Changing a nanobody's interface with stage V sporulation protein S

The nanobody in this tutorial covers a mostly helical surface on stage V sporulation protein S from Clostridia. One helical stretch offers a leucine between exposed glycines, with charged residues on either side. Another offers an isoleucine and a methionine, followed by a run of acidic residues that leads into a loop.

The target sequence is: MLLKVSSKTEPKKLAGAILGAMRENGGSVELQAIGAGAVNQAVKAVAVAHRIMDEDDGRKIKVIPGFADVELRDRQVTAVKFTVFAS

The starting nanobody sequence is: DVQLVESGGGLVQPGGSLRLSCAASGFTSSIHKMSWFRQAPGKEREFIGAIFVKAGVPYYAVSEKGRFTISRDNSKNTLYLQMNSLRPEDTAVYYCAARRKSRGYSSRDDYDYWGQGTLVTVSS

A model of the two together, with the target as the first chain:
Amino acid sequence: MLLKVSSKTEPKKLAGAILGAMRENGGSVELQAIGAGAVNQAVKAVAVAHRIMDEDDGRKIKVIPGFADVELRDRQVTAVKFTVFAS
Amino acid sequence: DVQLVESGGGLVQPGGSLRLSCAASGFTSSIHKMSWFRQAPGKEREFIGAIFVKAGVPYYAVSEKGRFTISRDNSKNTLYLQMNSLRPEDTAVYYCAARRKSRGYSSRDDYDYWGQGTLVTVSS
């Protein structure tokens, strides 16, 4: 499951989406962020989700960062991709 | 101990809206997470979504298509479920559940307290 993140994304709202997706998708979700602002919101959302999951049942959230090339309005741009999972 | 009482169920037309409430009483300071479930006749109980009390962050089953919203009034210890665009398939008994904090590996659906349920009927 892929969640697209923008610089206007609210971290708490994205954290809820992360927790919901991880509940049902084998415990993982991918975040896609284009630009520094979106990356900032993605990392904040992961931090919120991690605090919640750790307090709930002691599981830790882990992140594998990567890149993806995406087409945006007739241009190729590089997104940062985060694979988020719990263990 | 903790008691949960749901209310707000009833008969509604397809396309309509309802707001369910779940009032928590007793030793409510121990509650860490509250959730909504539903069970249609002949089906297994289905998770709708939950909210973490301290963080105030709701999350939903992936199958939820944004028609339902979970919120909580901390001052009243009351959980809400706002249901919009109701369909006949939403006909079920809706349950409130609550869990204390867990310090280990546990099922995400392992809840300590359950309400008696409130019936929602969406007539075709």

All structures here are predicted, and each outcome comes from comparing computed interfaces rather than from measurement. Every mutant is built on and compared with the baseline, the best design up to that point.

The first mutant carries Y105S in CDR3 and is expected to enhance affinity. Both tyrosine and serine only graze the target's D57, and the binder's R108 loses a hydrogen bond to the backbone of target M22. Removing a bulky ring might let the loop settle more easily, but the contacts do not explain the gain. Y105S enters the baseline.

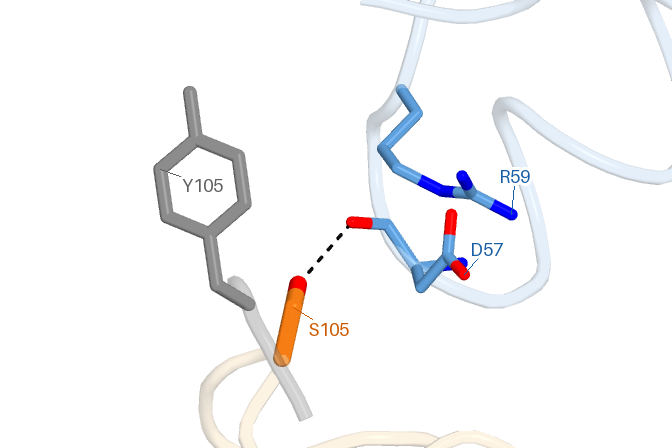
Y105S is shown near target D57 and R59, with the old side chain in gray, the new one in orange and target residues in blue. These views use one predicted model apiece and draw its polar contacts as dashes; the text counts only contacts that most of the models share.

D109Y, also in CDR3, is expected to reduce affinity. The aspartate lies against the target's R23 and forms a salt bridge with it, whereas tyrosine finds no lasting partner. A neutral ring cannot replace that pairing of opposite charges, which probably accounts for the loss. The baseline keeps D109.

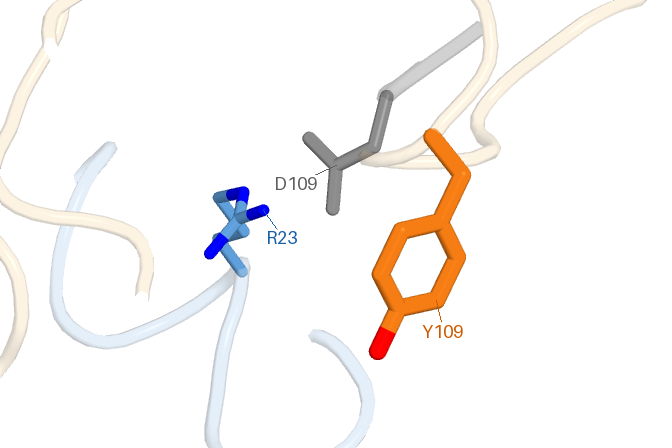
D109Y is shown with target R23.

In CDR2, the change V57W is predicted to reduce affinity sharply. Valine rests against the target's I52, a contact between compact, branched hydrophobic side chains. With tryptophan, the nanobody cannot be placed reliably on the target, so there are no new contacts to interpret. The large indole may simply not fit, and V57 stays.

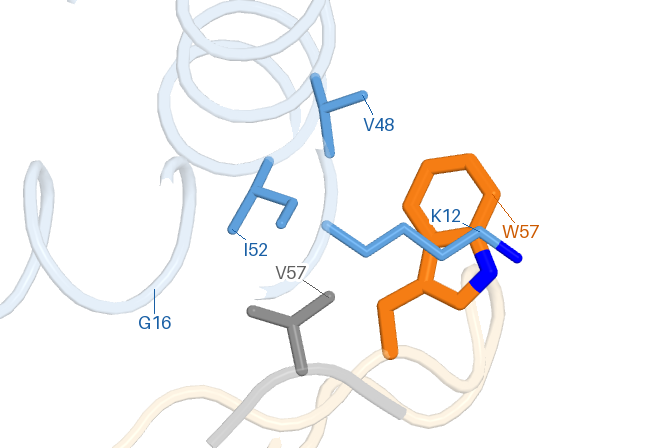
V57W is shown with target K12, G16, V48 and I52.

Next door, P58Q leaves the expected affinity about the same. Either residue only brushes the target's G16. Nearby polar contacts shift: binder K33 gains a salt bridge to target D56, while binder H32 loses its hydrogen bond to D56 and binder K54 its salt bridge to target E55. The binder's R108 also nears the like charge of target R23. These shifts have no clear net effect, and the proline is retained.

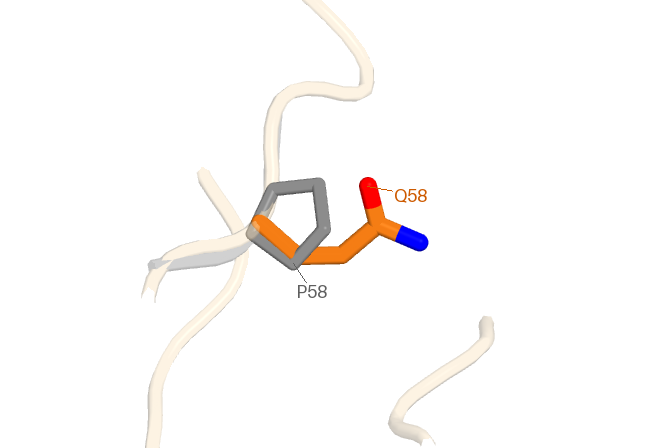
P58Q is shown alone, with no target residue near enough to draw.

The CDR2 mutant Y59F is expected to make little difference to affinity. Phenylalanine covers the target's G16, L19 and G20 just as tyrosine does. Glycines leave a flat patch on a helix where a ring can lie close to the backbone, and the hydroxyl appears to add little here. The hydrogen bond from binder H32 to target D56 disappears at no evident cost. The baseline is unchanged.

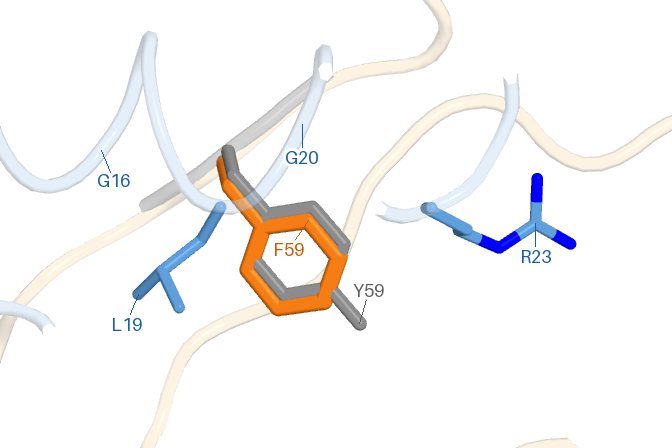
Y59F is shown with target G16, L19, G20 and R23.

With A55S, in the same loop, predicted affinity holds roughly steady. Alanine and serine both sit against the target's I52, which suggests that this position accepts a small side chain with or without a hydroxyl. The change is not carried forward.

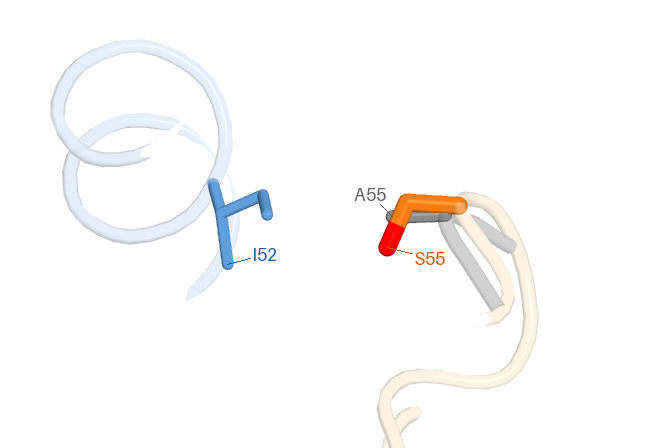
A55S is shown beside target I52.

Y59G is expected to reduce affinity. Glycine gives up the ring's contacts with target G16, L19 and G20. The binder's Y60 now reaches G20 and its K33 pairs with target D56, but its V62 loses a backbone hydrogen bond to target E24, and its H32 and K54 lose their polar links to the acidic run. Since phenylalanine is tolerated, the ring seems to be the useful part of Y59, which remains in the baseline.

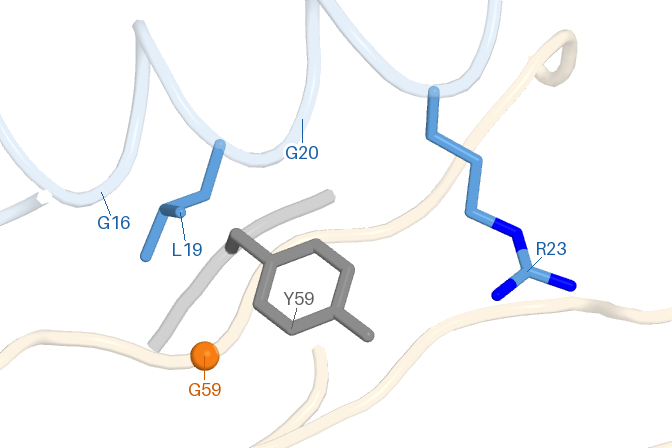
Y59G is shown with target G16, L19, G20 and R23.

For R99Y in CDR3, the prediction is reduced affinity. Arginine forms a salt bridge with the target's D56, which tyrosine hardly reaches. Binder K33 picks up a bridge to D56 and binder Y59 gains contact with target R23, while binder R108 trades proximity to target R59 for proximity to R23. Evidently these adjustments do not make up for a long, positive side chain facing the acidic run, and R99 is kept.

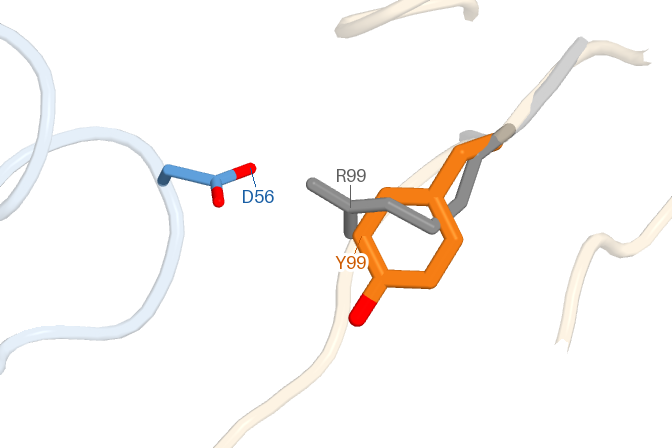
R99Y is shown with target D56.

The mutant V57Y is expected to reduce affinity greatly. In place of a complex with valine against target I52, the prediction offers no dependable binding arrangement. Tyrosine thus behaves like tryptophan, supporting the idea that this site has little room for an aromatic ring. The baseline keeps its valine.

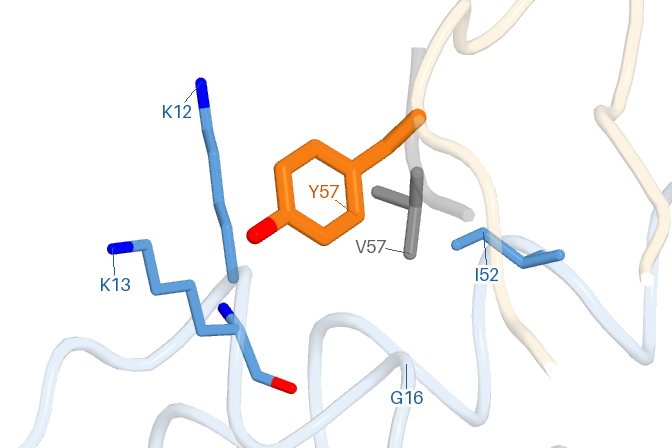
V57Y is shown with target K12, K13, G16 and I52.

Combining F52R in CDR2 with R99K in CDR3 brings a large drop in expected affinity. In the baseline, F52 nestles against target L19, I52 and D56, and R99 pairs with D56. The mutant has no trustworthy placement. Putting a charge against leucine and isoleucine could be costly, and lysine is shorter than arginine, but the two effects cannot be separated. Neither change is kept.

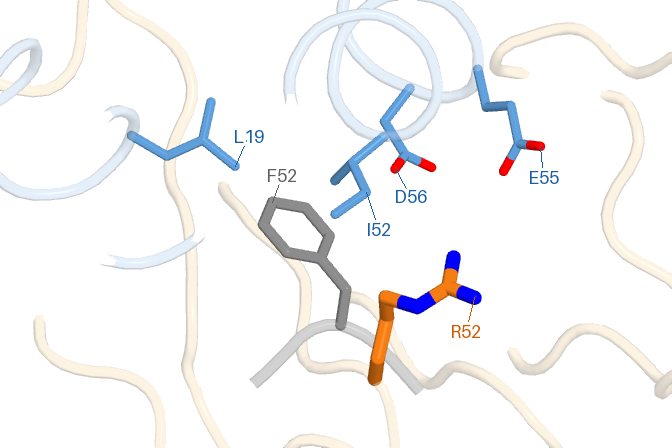
F52R is shown with target L19, I52, E55 and D56.

F52P together with Y59G is predicted to reduce affinity severely. The pair removes the rings that cover target L19 and its surroundings, and the nanobody's position becomes uncertain. Y59G alone is less damaging, so the proline probably adds to the loss, through missing contacts or a constrained backbone. The baseline stands.

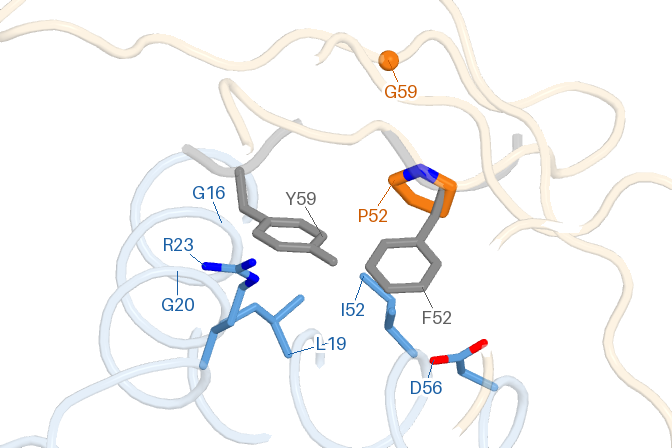
F52P and Y59G are shown with the mutant laid onto the baseline's pose, near target G16, L19, G20, R23, I52 and D56.

In CDR1, K33H is expected to leave affinity essentially unchanged. Lysine makes only glancing contact with target D56, and histidine makes no consistent contact at all. The neighboring H32 again loses its hydrogen bond to D56 without an apparent penalty. Position 33 seems peripheral in this baseline, and the lysine stays.

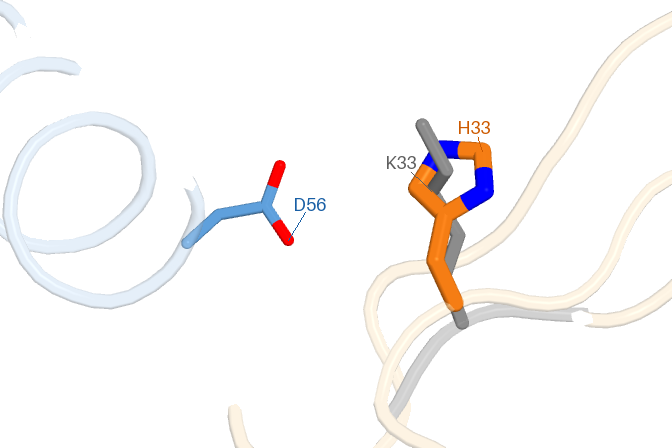
K33H is shown with target D56.

The mutant carrying F52V and Y59D shows a steep fall in predicted affinity. No reliable complex emerges once the rings against target G16, L19, G20 and I52 are replaced. Valine offers less surface than phenylalanine, and aspartate would bring a charge to a nonpolar patch, though either change could dominate. Both are discarded.

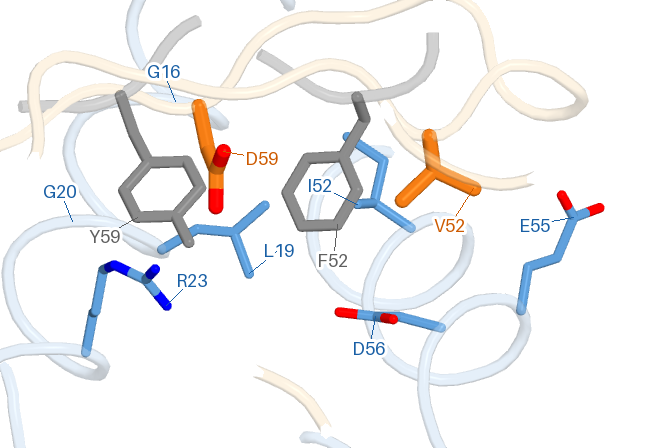
F52V and Y59D are shown with target G16, L19, G20, R23, I52, E55 and D56.

On its own, Y59R is expected to reduce affinity substantially. The nanobody adopts a different pose, in which the new arginine touches target D54 and donates a hydrogen bond to the backbone of target I52. The tyrosine's contacts with G16, L19 and G20 are gone. A new hydrogen bond need not mean progress, and here it apparently fails to repay the loss of a ring lying on the helix. Y59 is retained.

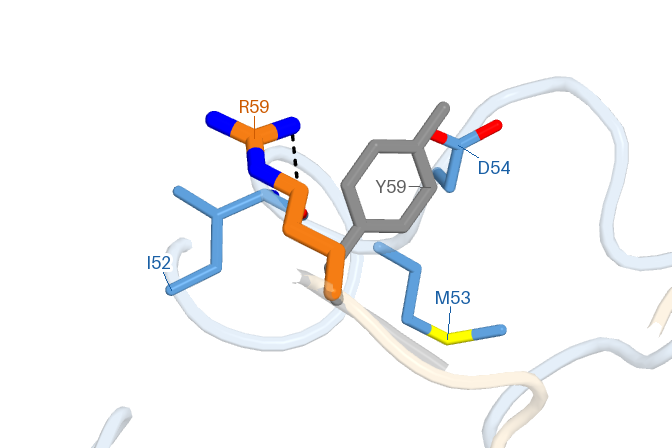
Y59R is shown with the baseline binder laid onto the new pose, near target I52, M53 and D54.

R108F, in CDR3, is expected to enhance affinity. The arginine touches target D57 but also sits near the positive charge of target R59. Phenylalanine instead leans on target R23 and M53, whose long side chains offer good surfaces for a ring. Relief of repulsion and better nonpolar contact may both contribute. R108F joins Y105S in the baseline.

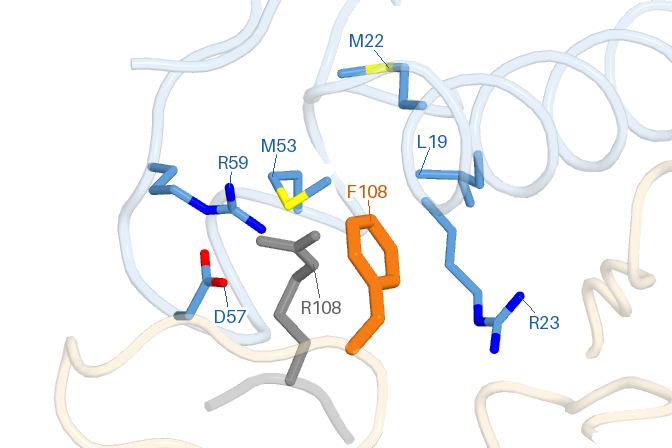
R108F is shown with target L19, M22, R23, M53, D57 and R59.

V57S reduces the expected affinity by a wide margin. Serine loses valine's contact with target I52 and only skims target K12. Since a smaller polar residue fares poorly, as the large aromatics do, bulk cannot be the whole story. The site appears to need both modest size and hydrophobic character, so V57 stays.

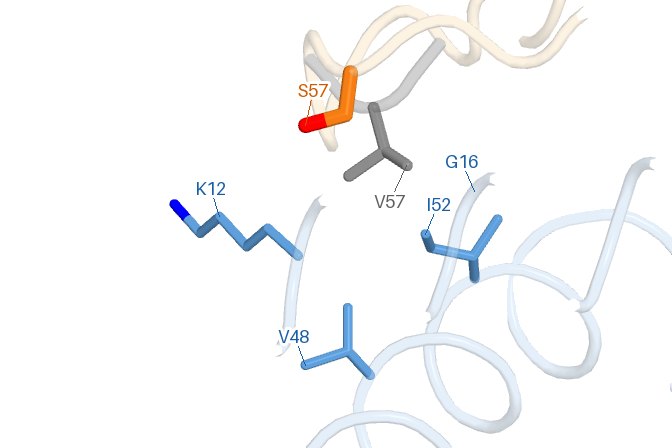
V57S is shown with target K12, G16, V48 and I52.

Pairing V57Y with F108V is expected to reduce affinity sharply. The baseline residues contact target I52 and target R23 and M53, respectively, while the mutant has no well-defined place on the target. V57Y alone has a similar effect on the earlier baseline, so this result says little about valine at 108. Neither change is adopted.

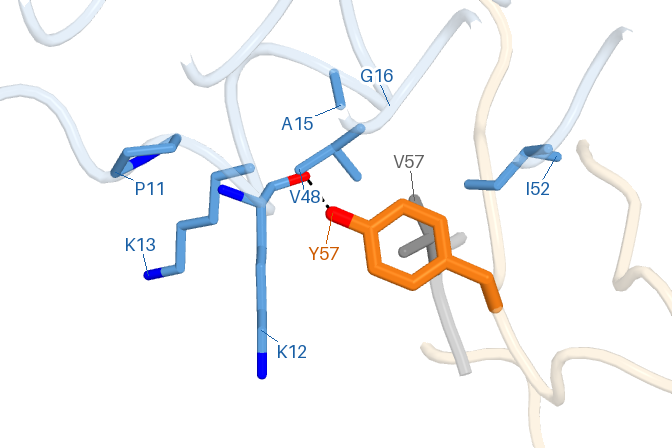
V57Y is shown with target P11, K12, K13, A15, G16, V48 and I52.

H32N in CDR1 and F52Y in CDR2 are together expected to enhance affinity greatly. Y52 preserves the ring's contacts with target L19, I52 and D56 and adds a hydrogen bond to target D57. N32 stays against D56 but bonds to its backbone. CDR3 also changes partners: R99 moves its salt bridge from target D56 to D57 and bonds to the D56 backbone, while the backbone link between binder S102 and D56 gives way to one between binder S106 and D57. This network around D57 plausibly explains the gain, although neither change is tested alone. Both enter the baseline.

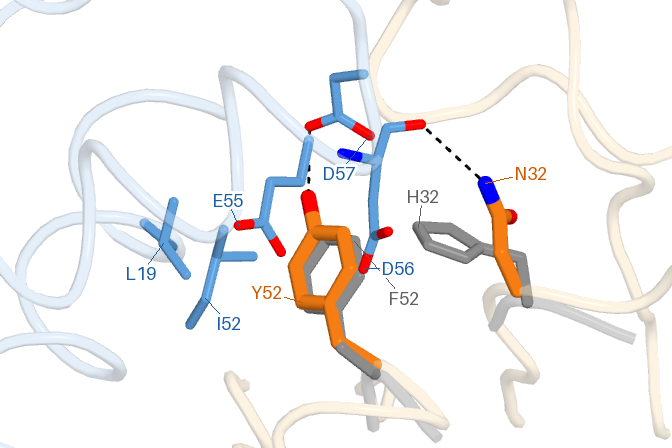
H32N and F52Y are shown with target L19, I52, E55, D56 and D57.

The best design overall carries H32N, F52Y, Y105S and R108F. Its interface is modelled with confidence, and its predicted affinity is far above that of the starting nanobody.

Its sequence is: DVQLVESGGGLVQPGGSLRLSCAASGFTSSINKMSWFRQAPGKEREFIGAIYVKAGVPYYAVSEKGRFTISRDNSKNTLYLQMNSLRPEDTAVYYCAARRKSRGSSSFDDYDYWGQGTLVTVSS

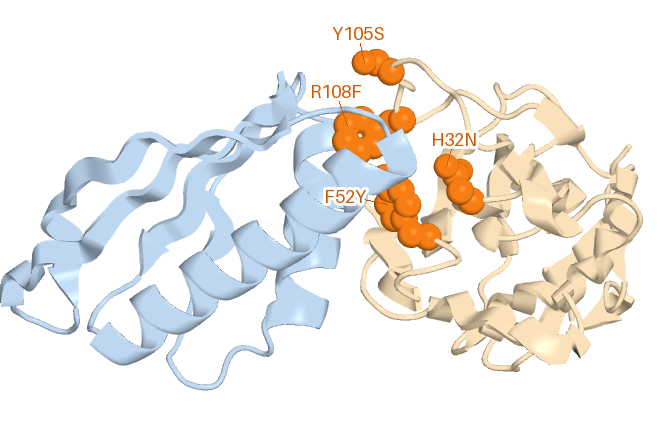
The whole final complex is shown with the target in pale blue, the binder in pale orange and the side chains that differ from the start as orange spheres.

Against this target, the predictions favor a nonpolar center built from CDR2. Binder position 59 needs an aromatic ring, tyrosine or phenylalanine, over target G16, L19 and G20. Position 57 needs a compact hydrophobic residue against target I52, with valine the best of those tried. Position 52 appears to suit a ring across target L19 and I52, and the best result comes with tyrosine there alongside asparagine at 32.

Around that center, the predictions favor complementary charges, with binder R99 facing target D56 and D57 and binder D109 facing target R23. They also prefer phenylalanine to arginine at 108, beside target R23 and M53, and serine to tyrosine at 105, for reasons that remain unclear. Binder positions 33, 55 and 58 tolerate the changes tried without benefit. The changes to avoid are a large aromatic or small polar residue at 57, removal of the rings at 52 and 59 or their replacement with charged residues, and loss of the charges at 99 and 109.